# Substitutions in a minibinder designed against a DUF4265 domain-containing protein

The target was a DUF4265 domain-containing protein from Actinomycetes.

Target sequence: MSEAADVGFMRVVFPLEQDEEGYPPFAEEVLHARILSDSVCELVSIPFFVQGVSKGDLVSYSVGGAGEFEFDELLSVRGHSTLRIIFFDRSRIEDLVAQLQEVGCSTESGRVQDLMSVDIPPGVEYRSVMTLIEAGLSSELWDYEESCIAQGHRM

Starting binder sequence: RVVISVVLLPDGDLLPIIAVRVPSPDADDDGRRRTVIFFIHLIRNDDDDDDDLQVRVSVHVFRRRR

All structures and effects on binding were computed rather than measured, and may not hold in experiments.

Step 1. The substitutions I17V and F38Y were made together in the binder's second and third strands, where neither Ile17 nor Phe38 had a consistent target contact. The pair ranked better than the starting design and became the baseline. Val17 grazed target Val112, while Tyr38 found no steady partner. Elsewhere, binder Val6 came to rest against target Gln113, binder Leu15 left target Phe26, and binder Arg64 lost its backbone hydrogen bond with target Glu146. These changes did not clearly explain the gain, and neither substitution could be credited alone.

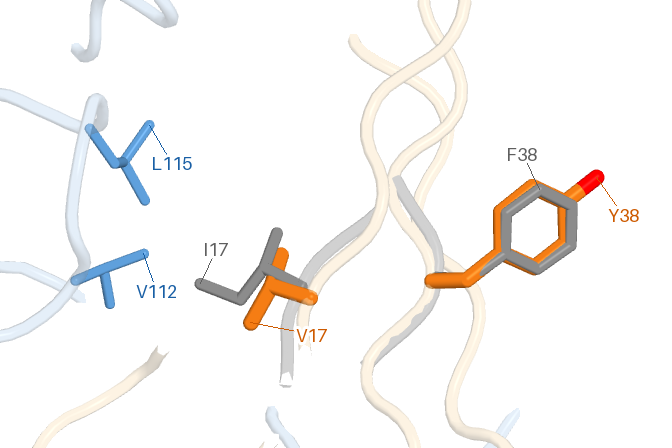
Substitutions I17V and F38Y, with the old side chains in gray, the new ones in orange, and target Val112 and Leu115 in blue. Each close-up shows one of several predicted models, with close polar atoms joined by dashes; the description keeps to bonds found in a majority of the models.

Step 2. R66H replaced the binder's last residue, which lay against target Glu146 and Ser147, hydrogen-bonded with Glu146, and sat near the like charge of target Arg84. The ranking was essentially unchanged, and the baseline was kept. His66 made no lasting target contact, and binder Leu8 lost a backbone hydrogen bond with target Arg111. Relief of charge repulsion may have offset the lost contacts.

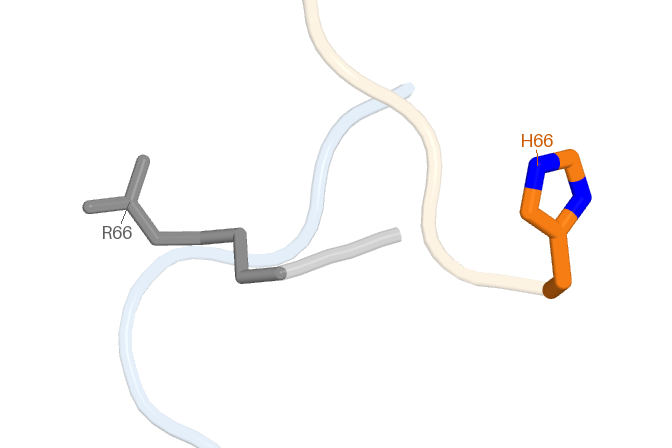
Substitution R66H, with the old binder laid onto the new pose and no target residue close enough to draw.

Step 3. F39W altered a third-strand residue that rested against target Tyr23 and Pro25. The modelled interface improved, and this variant became the baseline. Trp39 kept both partners and also reached target Phe49, Val112 and Leu115, suggesting that the larger indole ring filled this hydrophobic patch more completely. Binder Val3, Leu15 and Phe62 gained contacts with target Asp114, Phe26 and Ile85, respectively, while binder Ser5 and Val6 lost hydrogen bonds to target Gln113.

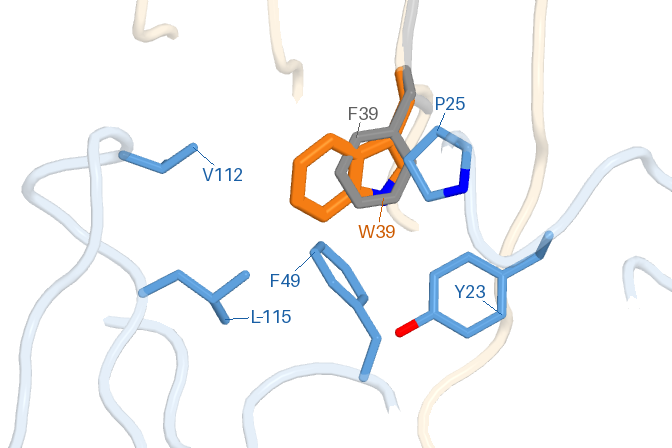
Substitution F39W with target Tyr23, Pro25, Phe49, Val112 and Leu115.

Step 4. S58A removed the hydroxyl from a fourth-strand serine that touched target Gly22 and hydrogen-bonded to its backbone. The calculation showed no clear preference, so the baseline stood. Ala58 still touched Gly22, implying that the hydrogen bond contributed little.

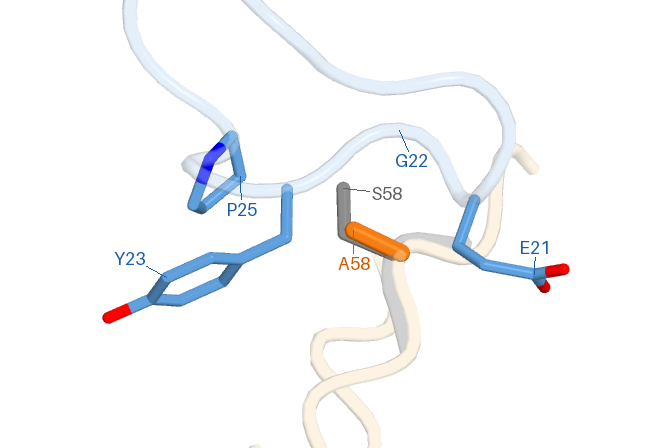
Substitution S58A with target Glu21, Gly22, Tyr23 and Pro25.

Step 5. R1E reversed the charge of the binder's first residue, which lay against target Phe88 and Glu140 and hydrogen-bonded to the Glu140 backbone. The substitution was computed to be unfavorable and was discarded. Glu1 only brushed Phe88. Binder Arg21 gained a hydrogen bond to the Glu140 backbone but lost its salt bridge with target Asp143, and binder Arg64 lost contact with target Leu137. A carboxylate was probably a poor match for this acidic region.

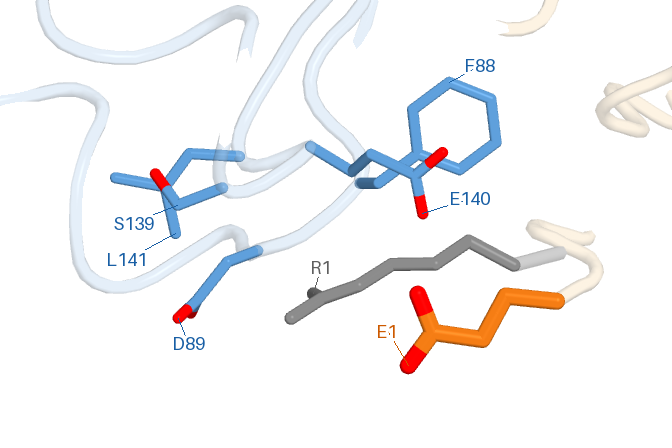
Substitution R1E with target Phe88, Asp89, Ser139, Glu140 and Leu141.

Step 6. L8P placed proline in the first strand, where Leu8 had no steady target contact in the baseline. The variant ranked about the same and was not adopted. Pro8 was likewise without a partner. Proline often disrupts strands, but this position appeared to tolerate it.

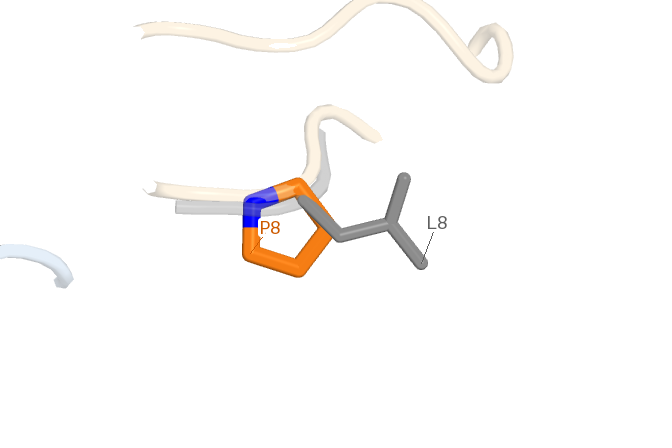
Substitution L8P, with no target residue close enough to draw.

Step 7. L8P was next combined with L9Y. Binder Leu8 had no regular partner, and Leu9 lightly touched target Arg111. The calculation strongly disfavored the pair, which was dropped. Neither new residue engaged the target consistently; binder Arg1 also lost its packing against target Phe88 and Glu140, as did binder Val3 against target Asp114. Because L8P alone had been neutral, the tyrosine, by itself or together with the proline, probably unsettled the placement of the first strand.

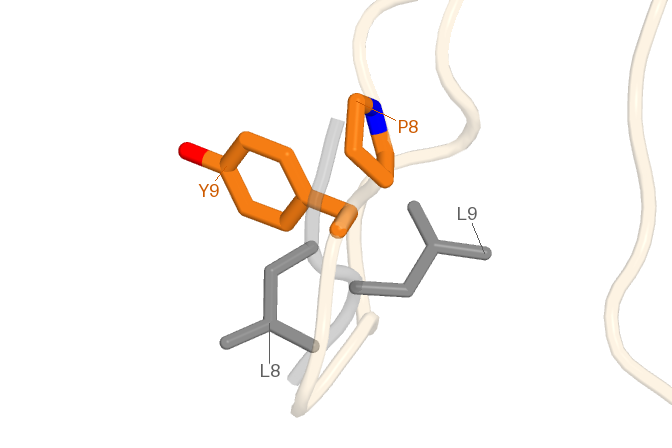
Substitutions L8P and L9Y, with the old binder laid onto the new pose and no target residue close enough to draw.

Step 8. V3T introduced a hydroxyl at a first-strand valine nestled against target Ile86, Phe88 and Asp114. The computed effect was neutral, and valine was retained. Thr3 stayed against Ile86 and Phe88 and hydrogen-bonded to Asp114. Its similar branched shape probably preserved the fit, while the new bond may only have repaid the cost of taking a hydroxyl out of water.

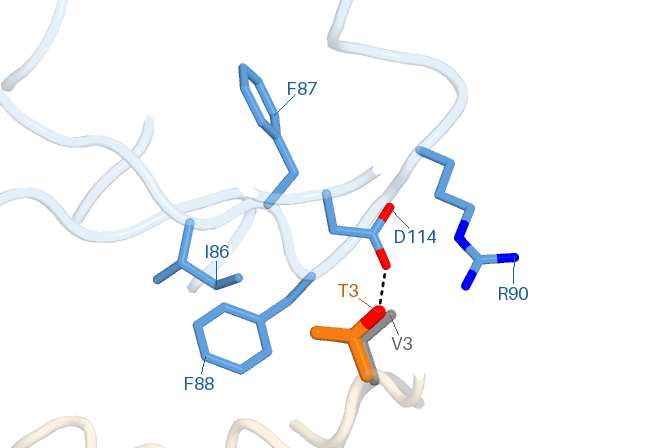
Substitution V3T with target Ile86, Phe87, Phe88, Arg90 and Asp114.

Step 9. I4T changed the neighboring residue, whose backbone hydrogen-bonded to target Arg90. The ranking hardly moved, leaving the baseline in place. Thr4 kept the bond, and binder Arg65 gained a salt bridge with target Glu146. The side chain at position 4 probably mattered little because the contact ran through the main chain.

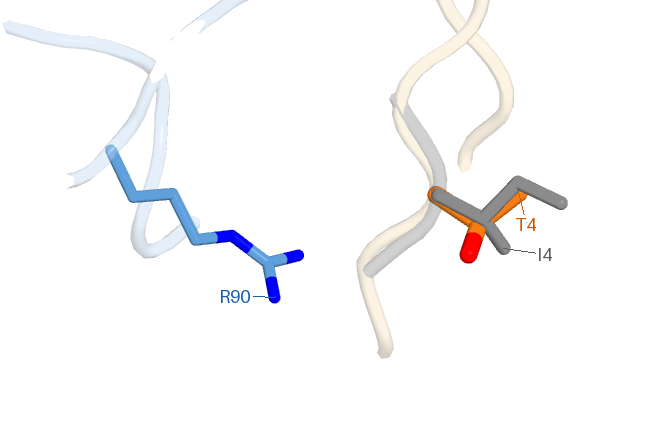
Substitution I4T with target Arg90.

Step 10. S58A and V59I were paired in the fourth strand, where Ser58 touched and hydrogen-bonded to target Gly22 and Val59 shared a backbone hydrogen bond with target Glu21. Neither favored nor disfavored by the calculation, the pair was set aside. Ala58 remained against Gly22 without the hydroxyl's bond, and Ile59 preserved the link to Glu21, so the strand apparently stayed in place.

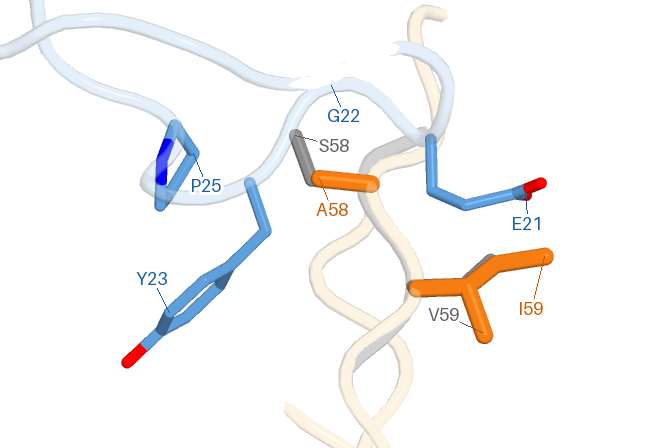
Substitutions S58A and V59I with target Glu21, Gly22, Tyr23 and Pro25.

Step 11. V59I was then made alone, at the valine whose backbone paired with target Glu21. It ranked level with the baseline and was not carried forward. The bond persisted, as expected for a contact that needs no particular side chain. Binder Leu9 also settled against target Arg111, without evident benefit.

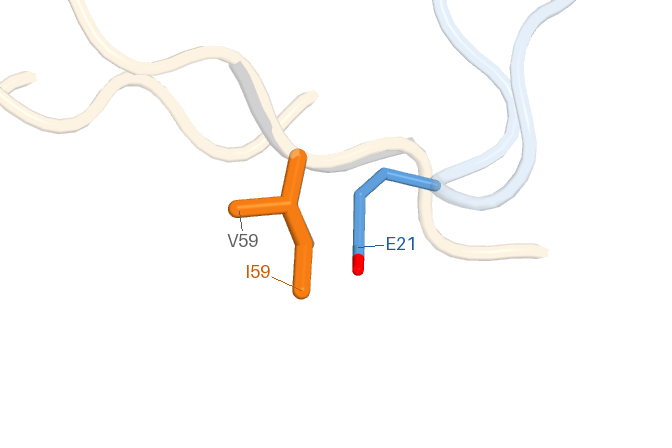
Substitution V59I with target Glu21.

Step 12. V2R put a positive charge at a first-strand position that skimmed target Phe88. The modelled interface was about as good as before, and the baseline remained. Arg2 made the same marginal contact, while binder Arg65 gained a salt bridge with target Glu146. The new arginine found no acidic partner, which may explain its lack of effect.

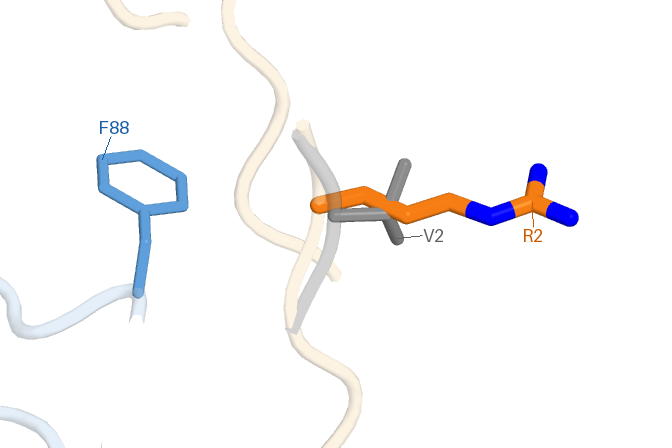
Substitution V2R with target Phe88.

Step 13. R66E reversed the charge of the binder's terminal arginine, which sat near target Arg84, formed a salt bridge with target Glu145, and both touched and hydrogen-bonded to target Glu146. The substitution was computed to be neutral and was not kept. Glu66 still lay against Glu146 and bonded to it through its own backbone. The salt bridge and the repulsion from Arg84 both disappeared, perhaps cancelling out, consistent with the tolerance of histidine here.

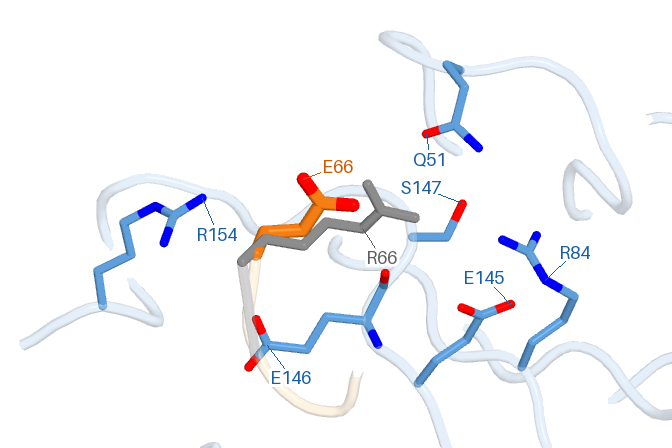
Substitution R66E with target Gln51, Arg84, Glu145, Glu146, Ser147 and Arg154.

Step 14. S5E replaced a first-strand serine that hydrogen-bonded to target Asp114. The modelled interface deteriorated sharply, and serine was retained. Glu5 had no stable target contact, and binder Arg1 and Val3 lost the same packing as in step 7. Binder Leu14 and Leu15 formed new contacts with target Arg111, and Leu15 also with target Pro25, suggesting a shifted pose. Repulsion between the longer, acidic side chain and Asp114 was a likely cause.

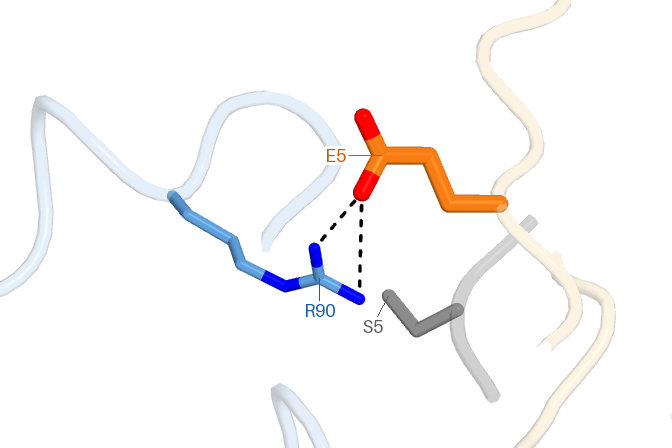
Substitution S5E with target Arg90, the old binder laid onto the new pose.

Step 15. R1K exchanged for lysine the arginine that rested on target Phe88 and Glu140 and bonded to the Glu140 backbone. The two designs ranked similarly, so the baseline was unchanged. Lys1 touched both residues without the hydrogen bond, and binder Ser5 gained a hydrogen bond to target Arg90. Together with R1E, this suggested that a long, positive side chain mattered more than arginine's particular bond.

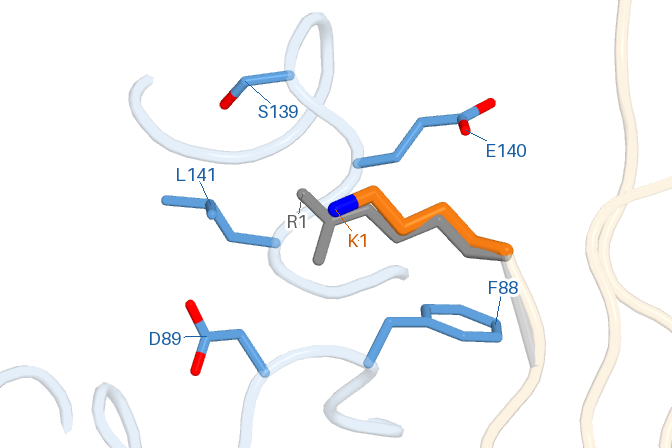
Substitution R1K with target Phe88, Asp89, Ser139, Glu140 and Leu141.

Step 16. S58K introduced a long, charged side chain in place of the serine that touched and hydrogen-bonded to target Gly22. The variant ranked worse and was discarded. Lys58 lay against target Gly22 and Pro25 without the hydrogen bond. Since alanine had lost that bond at no apparent cost, lysine's bulk or charge was the more likely problem.

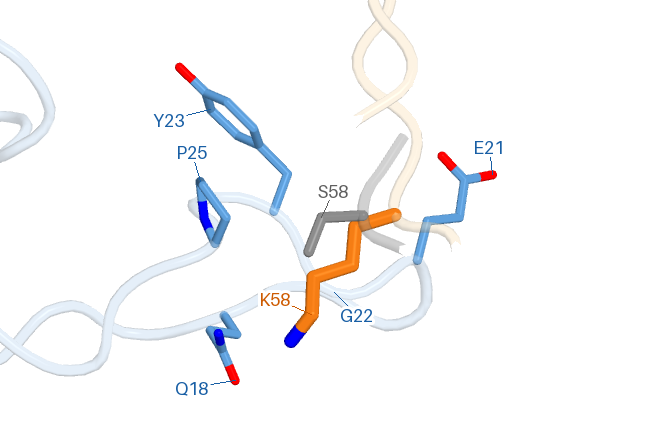
Substitution S58K with target Gln18, Glu21, Gly22, Tyr23 and Pro25.

Step 17. A19Q enlarged a second-strand alanine that sat against target Ile86 and Phe88. It was computed to be highly unfavorable and was not adopted. The variant could not be placed reliably on the target, so its contacts were unknown. A larger, polar side chain plausibly did not fit the hydrophobic space occupied by the methyl group.

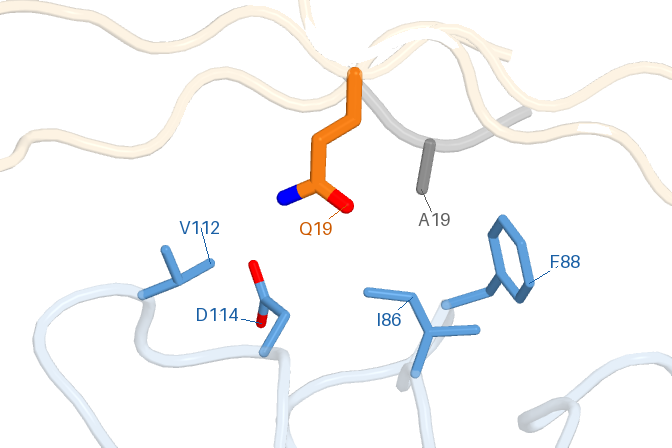
Substitution A19Q with target Ile86, Phe88, Val112 and Asp114, the variant laid onto the earlier design's pose.

The best design overall was the baseline from step 3, carrying I17V, F38Y and F39W. It ranked better than the starting design, and its interface was predicted with moderate confidence.

Final binder sequence: RVVISVVLLPDGDLLPVIAVRVPSPDADDDGRRRTVIYWIHLIRNDDDDDDDLQVRVSVHVFRRRR

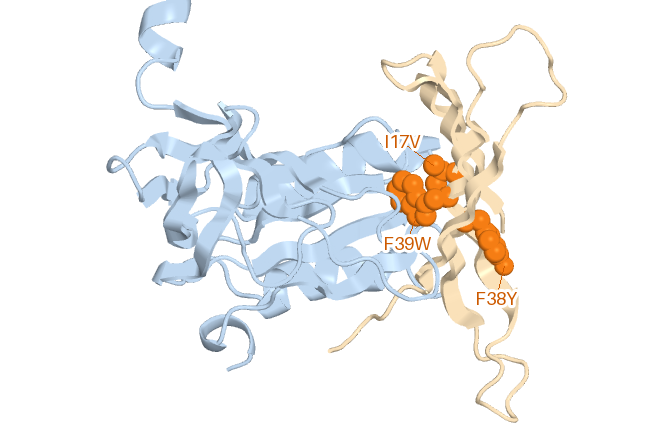
The final complex, with the target in pale blue, the binder in pale orange, and side chains that differ from the start as orange spheres.

Overall, the predictions favored a binder that matched side-chain size to the target's hydrophobic surfaces. Tryptophan was preferred to phenylalanine at binder position 39, against target Tyr23, Pro25, Phe49, Val112 and Leu115. Target Ile86 and Phe88 suited compact residues: alanine at binder position 19, and valine or threonine at position 3. Binder Val17 and Tyr38 were supported only as a pair.

Near the target's acidic residues, the predictions favored arginine or lysine at binder position 1, beside target Glu140, and serine at position 5, beside target Asp114. The modelled interface also included salt bridges from binder Arg21, Arg33 and Arg64 to target Glu140 or Asp143, hydrogen bonds from binder Thr35 and His60 to target Asp143 and Glu145, and broad packing by binder Phe62, although none of these was varied. Substitutions at binder positions 2, 4, 59 and 66 made little difference. The calculation argued against glutamate at positions 1 and 5, glutamine at 19, lysine in place of a small residue at 58, and the combination of Pro8 with Tyr9.